# Side-chain swaps in a minibinder against a DUF600 family protein

Target, a DUF600 family protein from Jiangellaceae (possibly one domain of it): MSIPDPSKLNAVGQAMVAAAPDGWRFLKLEVMAAGEMTDTGLEIETQDGSIDTDAVLELDGLDAVEELRADMYEPGKGTWYLATITIDENGEIKADFDYENAPFGGIHDQTPSSGNADPELLLEDHKKFPRDPELLPEWHPARQATQP

Starting binder, 73 residues: MDDEKFERLMKYIEKNFYYMVKNKKDPEFFRRAFRNLRQYFQLIRKLDISEERRRFARRLARRVIKVYEKYRP

Computed backbone of the complex, before any changes:
């Protein structure tokens, strides 16, 4: 697991704040990424306790998220598939990066229906951000492609 | 003009639309991809771009909506 570059994490944080109205007290960005697809969900809690889940990052924020993910790539270890980035009312940024769970409908509950990200998307990601075979999650299609 | 931003947004749109169609039988993925596409088209509306590019984007948005409504769960 890589340690994020503070400047790149801060750029994501700045984009989250820029998307929020005055009076926010807690921001949460959930990211799913593989290959050239990135999904972001921004949740805004205001001081009155209301929650807005329809907020949209601007293009610079989307770019900042992708730059953070690429920067955290380490040869052999890959990069994360999921991230949760939060900002409290004091401006403290916290980030959690998930290297194990599947993005885009991967199985993460006990009653999966389709539960599978597109193998083409995951293989595209693996070409861009390779992992050693022993570090690939059990669900990853590259485990079959890399088996002797 | 915002030509570079338009080109970057078009790349996001092309990838999301490709995978939305390819995965139309996965309802969660399909809805997520469509939600992303809606957001990207909203961002295009804010750009200072030529009328030619606006017409192209509107035509593409209509096609995306048509596909979404055909296969929505």
């Amino acid at each position: 697991m890589s340690i994020p570059d503070p400047s790149k994490l801060n750029a994501v944080g700045q984009a989250m704040v820029a998307a929020a109205p005055d009076g926010w007290r807690f921001l949460k960005l959930e990211v799913m990424a593989a290959g050239e697809m990135t999904d972001t969900g921004l949740e805004i809690e205001t001081q009155d306790g209301s929650i807005d889940t329809d907020a949209v990052l601007e293009l610079d924020g989307l770019d900042a998220v992708e730059e953070l993910r690429a920067d955290m790539y380490e040869p052999g270890k890959g990069t994360w598939y999921l991230a949760t980035i939060t900002i409290d009312e004091n401006g403290e940024i916290k980030a959690d990066f998930d290297y194990e769970n599947a993005p885009f409908g991967g199985i993460h509950d006990q009653t999966p229906s389709s539960g599978n990200a597109d193998p083409e998307l995951l293989l595209e990601d693996h070409k861009k951000f390779p992992r050693d075979p022993e570090l690939l999650p059990e669900w990853h299609p590259a485990r079959q492609a890399t088996q002797p | 003009m915002d030509d570079e931003k338009f080109e970057r947004l078009m790349k996001y749109i092309e990838k999301n639309f490709y995978y939305m169609v390819k995965n139309k039988k996965d309802p969660e993925f399909f809805r997520r991809a469509f939600r992303n596409l809606r957001q990207y088209f909203q961002l295009i509306r804010k750009l200072d771009i030529s009328e030619e590019r606006r017409r192209f984007a509107r035509r593409l948005a209509r096609r995306v909506i048509k596909v979404y409504e055909k296969y929505r769960p």

The site on the target mixed acidic residues, including E36, D39, E58, D63, E66, D118 and E120, with nonpolar ones such as M37, V56, L59, L62 and L121. The binder's first helix ran from target L59 past M37 to D118, while its second lay across the target strand carrying D39 and reached E58.

All structures and binding effects here were predicted from modelled interfaces, and none was measured. Each step made one or more swaps in the current lead, the best design up to that point. Residues belong to the binder unless marked as the target's.

Step 1. Computationally, the binder carrying R32->Q in helix 2 bound less well than the starting design. Arginine had packed against target M32 and formed a salt bridge with target D39. The shorter, neutral glutamine only grazed them, suggesting that reach, charge or both mattered.

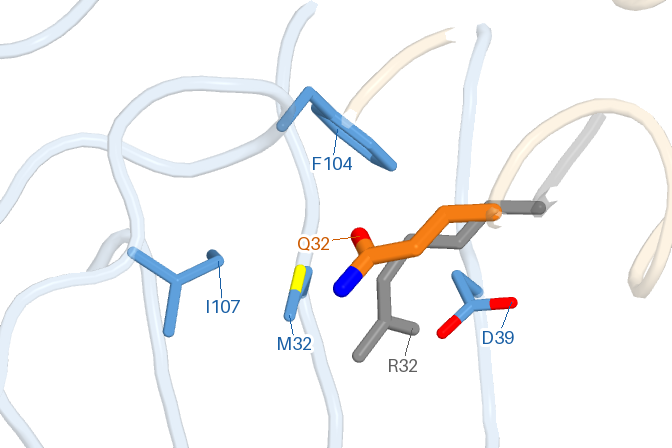
R32->Q beside target M32, D39 and F104, with the old side chain gray, the new one orange and target residues blue. In every panel, a dashed line is a polar contact in that particular model; the text counts only contacts that most of the models share.

Step 2. In silico, R8->K, L9->N, Y18->F and K22->W together lowered affinity sharply. In helix 1, R8 and L9 had covered target L59, while Y18 and K22 had made polar contacts with target E120. The variant could not be placed reliably, and no single swap could be blamed.

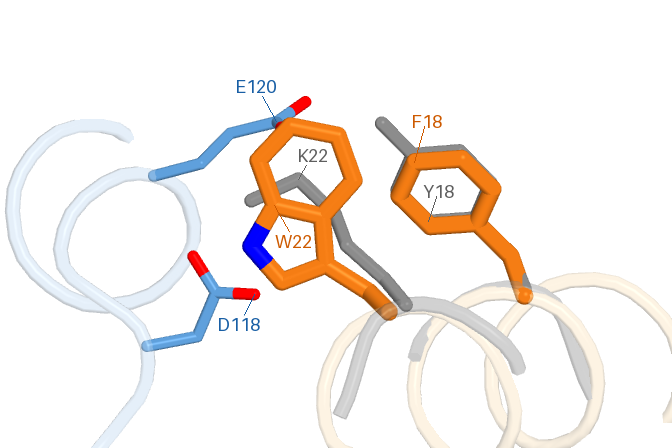
K22->W and Y18->F near target D118 and E120, with the variant overlaid on the earlier pose.

Step 3. On this prediction, R8->F made binding weaker. Phenylalanine lay against target L59 and L62 but could not replace arginine's salt bridge to target D63. Nearby Y12 also lost contacts with target L59 and D63. The added nonpolar surface apparently did not repay these losses.

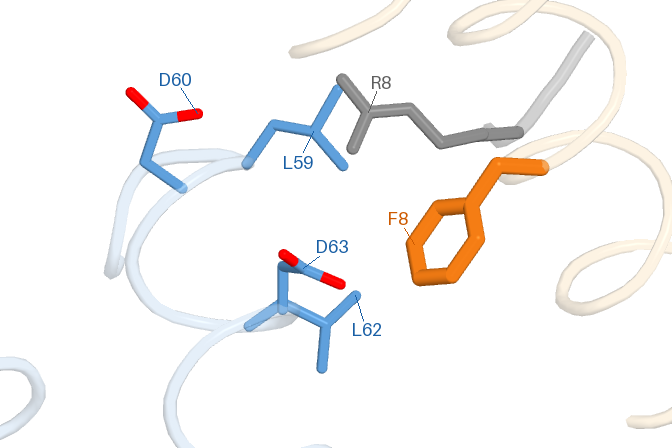
R8->F among target L59, D60, L62 and D63.

Step 4. With Y19->R in helix 1, predicted binding was greatly diminished. Tyrosine had nestled among target M37, D118, E120 and L121 and hydrogen-bonded to target E124. No dependable pose emerged with arginine. Despite the surrounding acids, this spot probably needed a broad ring more than a positive charge.

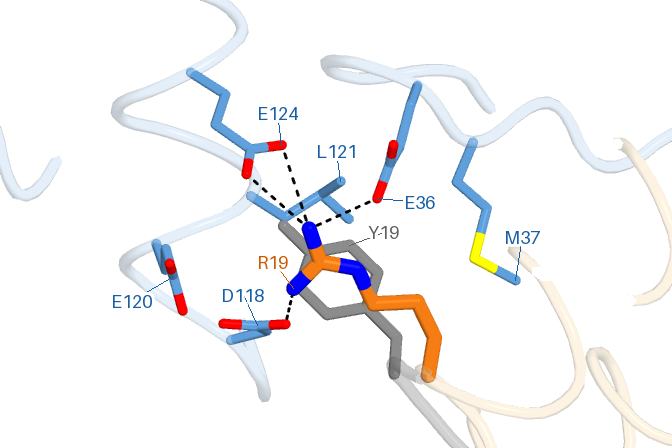
Y19->R among target M37, D118, E120, L121 and E124.

Step 5. Given K15->R in helix 1, the model expected improved binding, and this variant became the current lead. Lysine had paired with target E36 and E124. Arginine paired with target E36 and E66 and added a hydrogen bond to the target E36 backbone, while R8 gained a salt bridge to target D60. Arginine's extra hydrogen-bond donors may have helped, although some polar contacts elsewhere were lost.

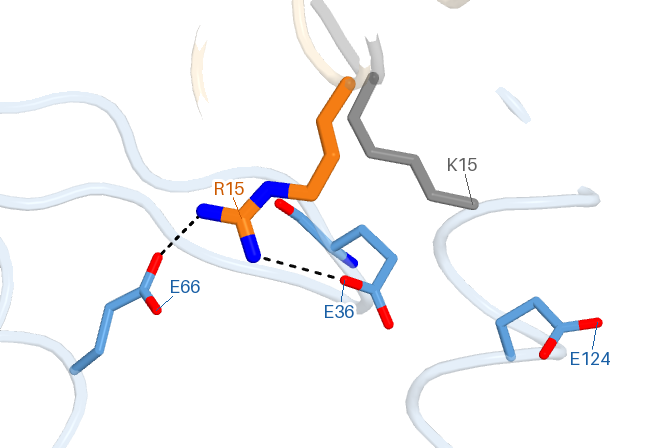
K15->R near target E36, E66 and E124.

Step 6. Predicted affinity for the variant with E28->T, R35->T, N36->R and L43->K, all in helix 2, fell steeply. R36 and K43 formed salt bridges with target D39 and E58, respectively. However, the threonines lost the hydrogen bonds from E28 to target H108 and from R35 to the target T40 backbone, and the binder shifted. New charge pairs evidently did not guarantee a better fit.

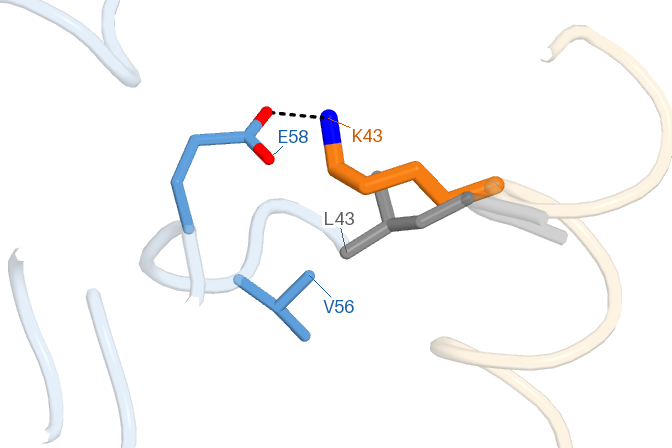
L43->K beside target V56 and E58, with the old binder overlaid on the new pose.

Step 7. Computationally, the binder carrying R35->H bound far less favorably than the current lead. Arginine had hydrogen-bonded to the target T40 backbone, whereas histidine scarcely reached the strand. Contacts from Y12 and R15 also rearranged, so that bond may have helped to seat this version of the binder.

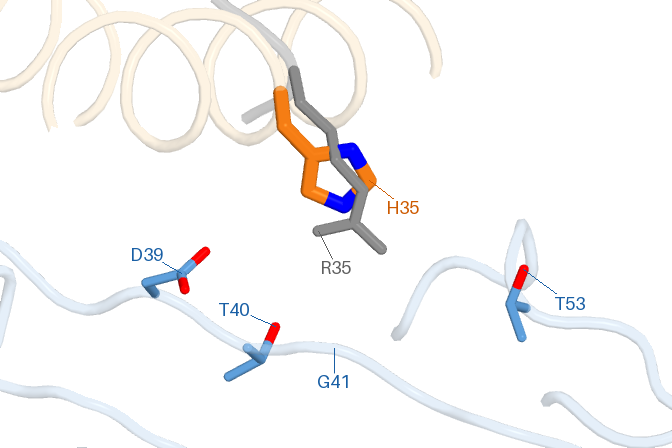
R35->H beside target D39, T40 and G41.

Step 8. In silico, R8->W greatly lowered affinity. Tryptophan rested on target L59 and L62 but gave up the salt bridges to target D60 and D63, and Y12 lost its packing on both leucines. As with phenylalanine, a ring here seemed to sacrifice useful charge and compete with its neighbor.

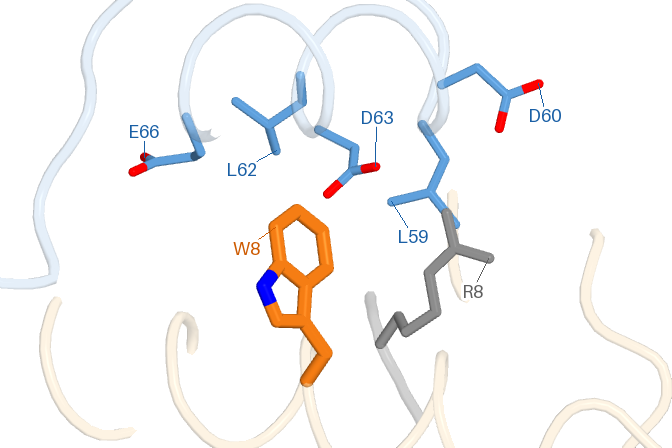
R8->W among target L59, D60, L62 and D63.

Step 9. Together, R8->G, R35->W, N36->D and L43->V were predicted to make binding much weaker, and they yielded no trustworthy pose. Plausible costs included removing R8's salt bridges, placing an acid beside target D39, and shortening the leucine that had covered target V56 and E58.

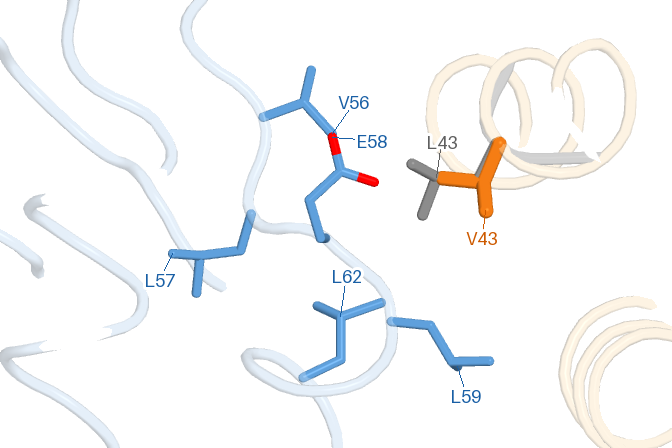
L43->V near target V56, L57 and E58, with the variant overlaid on the earlier pose.

Step 10. With Y12->R, Y19->W, E28->D and Q39->K, predicted binding was enhanced, and all four joined R15 in the current lead. In helix 1, R12 kept tyrosine's contact with target L62 and formed salt bridges with target D63 and E66. W19 traded a hydrogen bond to target E120 for packing that extended to target E124. In helix 2, D28 lost the contact with target H108, while K39 stayed against target V56 and added a hydrogen bond to the target T40 backbone. Better charge matching and a larger ring were plausible contributors, but no swap was tested alone.

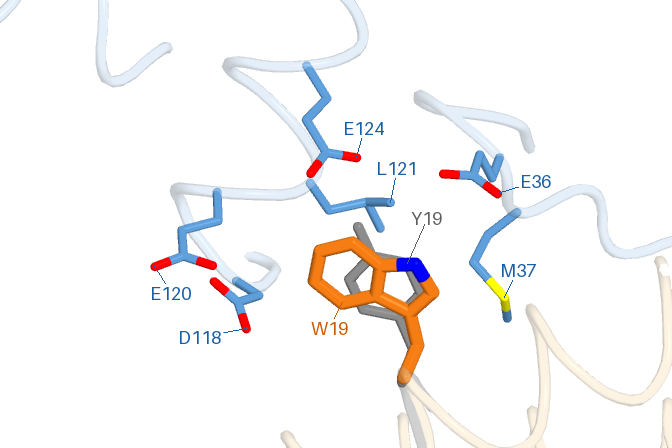
Y19->W among target M37, D118, E120, L121 and E124.

Step 11. Given K22->N, R32->Y, K39->S and L43->W, the model expected much poorer binding. W43 spread over target L57, E58, L59 and L62, and Y32 preserved arginine's packing. The likely cost was polar: position 22 lost its salt bridges to target D118 and E120, position 32 its bridge to target D39, and position 39 its backbone hydrogen bond.

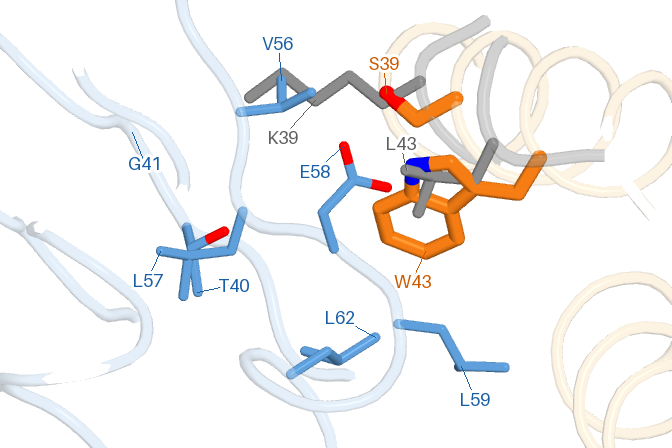
L43->W and K39->S near target T40, V56, E58 and L62.

Step 12. Predicted affinity for the variant with K5->R, R8->K, L43->K and K46->Y dropped sharply. R5, K8 and K43 each found an acidic partner, but positions 5 and 8 no longer covered target L59, and position 43 left target V56. Y46 lost lysine's salt bridge to target E58. The new pairings seemed a poor exchange for these contacts.

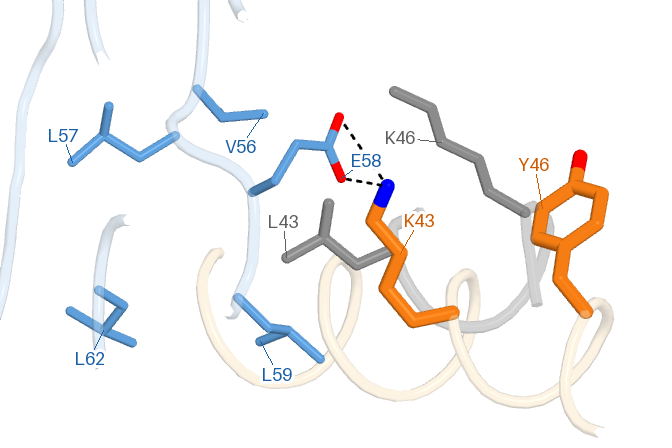
L43->K and K46->Y near target V56, E58 and L59.

Step 13. Computationally, the binder carrying D26->S in the loop and F29->R, K39->D and Q42->V in helix 2 bound far worse than the current lead. F29 had rested on nonpolar target M37, F104 and L121, whereas arginine turned to the backbone of target N116 and A117. Aspartate at position 39 could not donate lysine's hydrogen bond. Positions 26 and 42 made little contact before or after, so the other two swaps were the likelier causes.

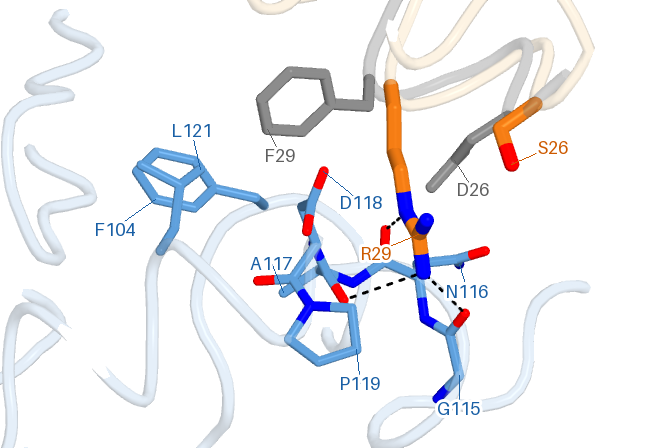
F29->R and D26->S near target F104, N116, A117 and L121.

Step 14. In silico, K46->R in helix 2 left affinity about the same, and the current lead kept lysine. Both side chains formed a salt bridge with target E58, suggesting that either positive group sufficed.

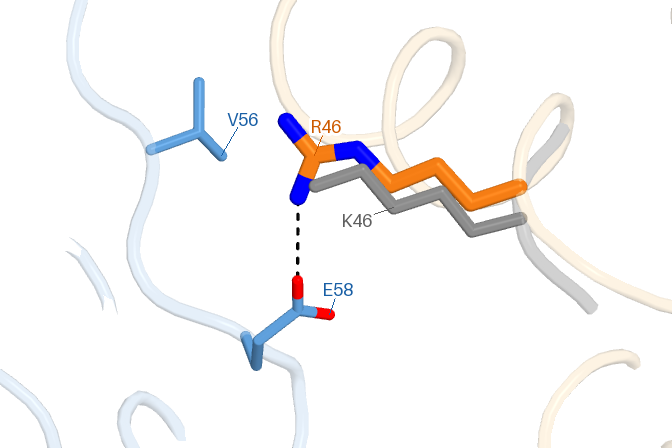
K46->R beside target V56 and E58.

Step 15. On this prediction, L9->K, K22->Q, R35->I and Y40->F made binding far weaker. The swaps put a charge where leucine had met target L59, removed partners for target D118, E120 and D39, and took the hydroxyl off the ring beside target L62. Without a reliable pose, the cause remained uncertain.

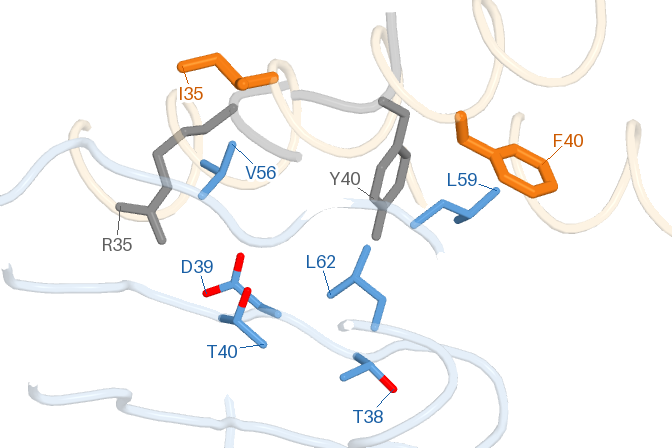
Y40->F and R35->I near target T38, D39, T40 and L62.

Step 16. With R35->G, predicted binding was roughly preserved, and the current lead stayed unchanged. Glycine lost the salt bridge to target D39, and N36 lost its hydrogen bond to the same acid. Histidine had been costly here in step 7, but K39 had since taken over the bond to the target T40 backbone, perhaps making R35 dispensable.

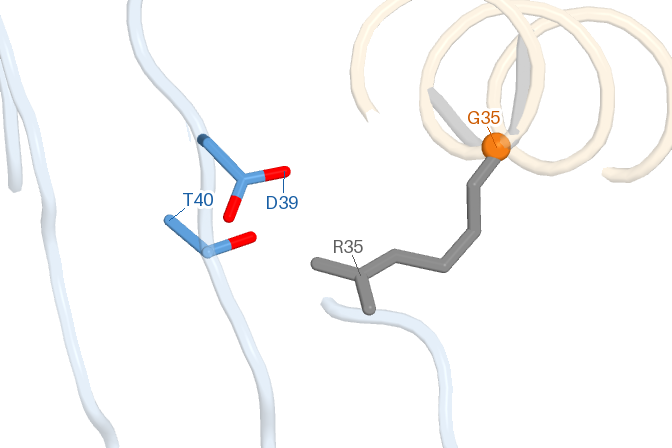
R35->G beside target D39 and T40.

Step 17. Given N16->D, F30->L, R32->T and N36->R, the model expected diminished binding. D16 only brushed target M37, where asparagine had packed, and T32 largely withdrew from target M32, D39 and F104. R36 supplied a salt bridge to target D39 but lost the hydrogen bond to the target T38 backbone. Position 30 had no lasting target contact in either form. Moving the charge along the helix apparently could not replace the lost packing.

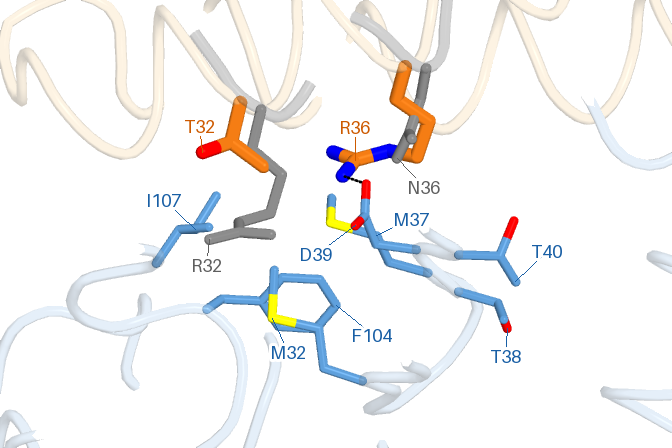
N36->R and R32->T near target M32, T38, D39 and F104.

The best design overall came from step 10 and carried Y12->R, K15->R, Y19->W, E28->D and Q39->K. It was predicted to bind far better than the start, with a confidently modelled interface.

Final binder: MDDEKFERLMKRIERNFYWMVKNKKDPDFFRRAFRNLRKYFQLIRKLDISEERRRFARRLARRVIKVYEKYRP

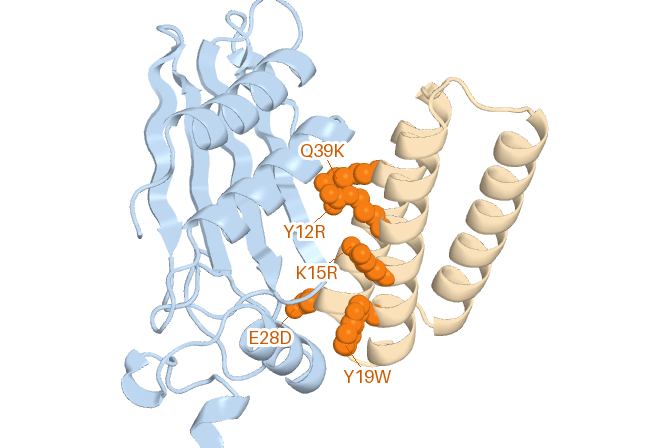
The final complex, with the target pale blue, the binder pale orange and side chains that differ from the start as orange spheres.

The predictions favored long, positive side chains facing the target's acids: R8 toward target D60 and D63, R12 toward target D63 and E66, K22 toward target D118 and E120, and R32 toward target D39. Single swaps supported arginine at positions 8, 15 and 32, although R15 ended up only packing against target E36. Either lysine or arginine served at position 46.

The favored designs also covered the nonpolar patches, with aromatic rings at positions 19 and 29 over target M37 and L121, L9 on target L59, Y40 on target L62 and L43 on target V56. They kept hydrogen-bond donors, finally N36 and K39, against the backbone of the target strand. Apart from position 19, these preferences rested on grouped swaps and were less certain.

The predictions argued against rings at position 8, arginine at 19, glutamine at 32 and histidine at 35, and against combinations that gained salt bridges while giving up packing or backbone hydrogen bonds.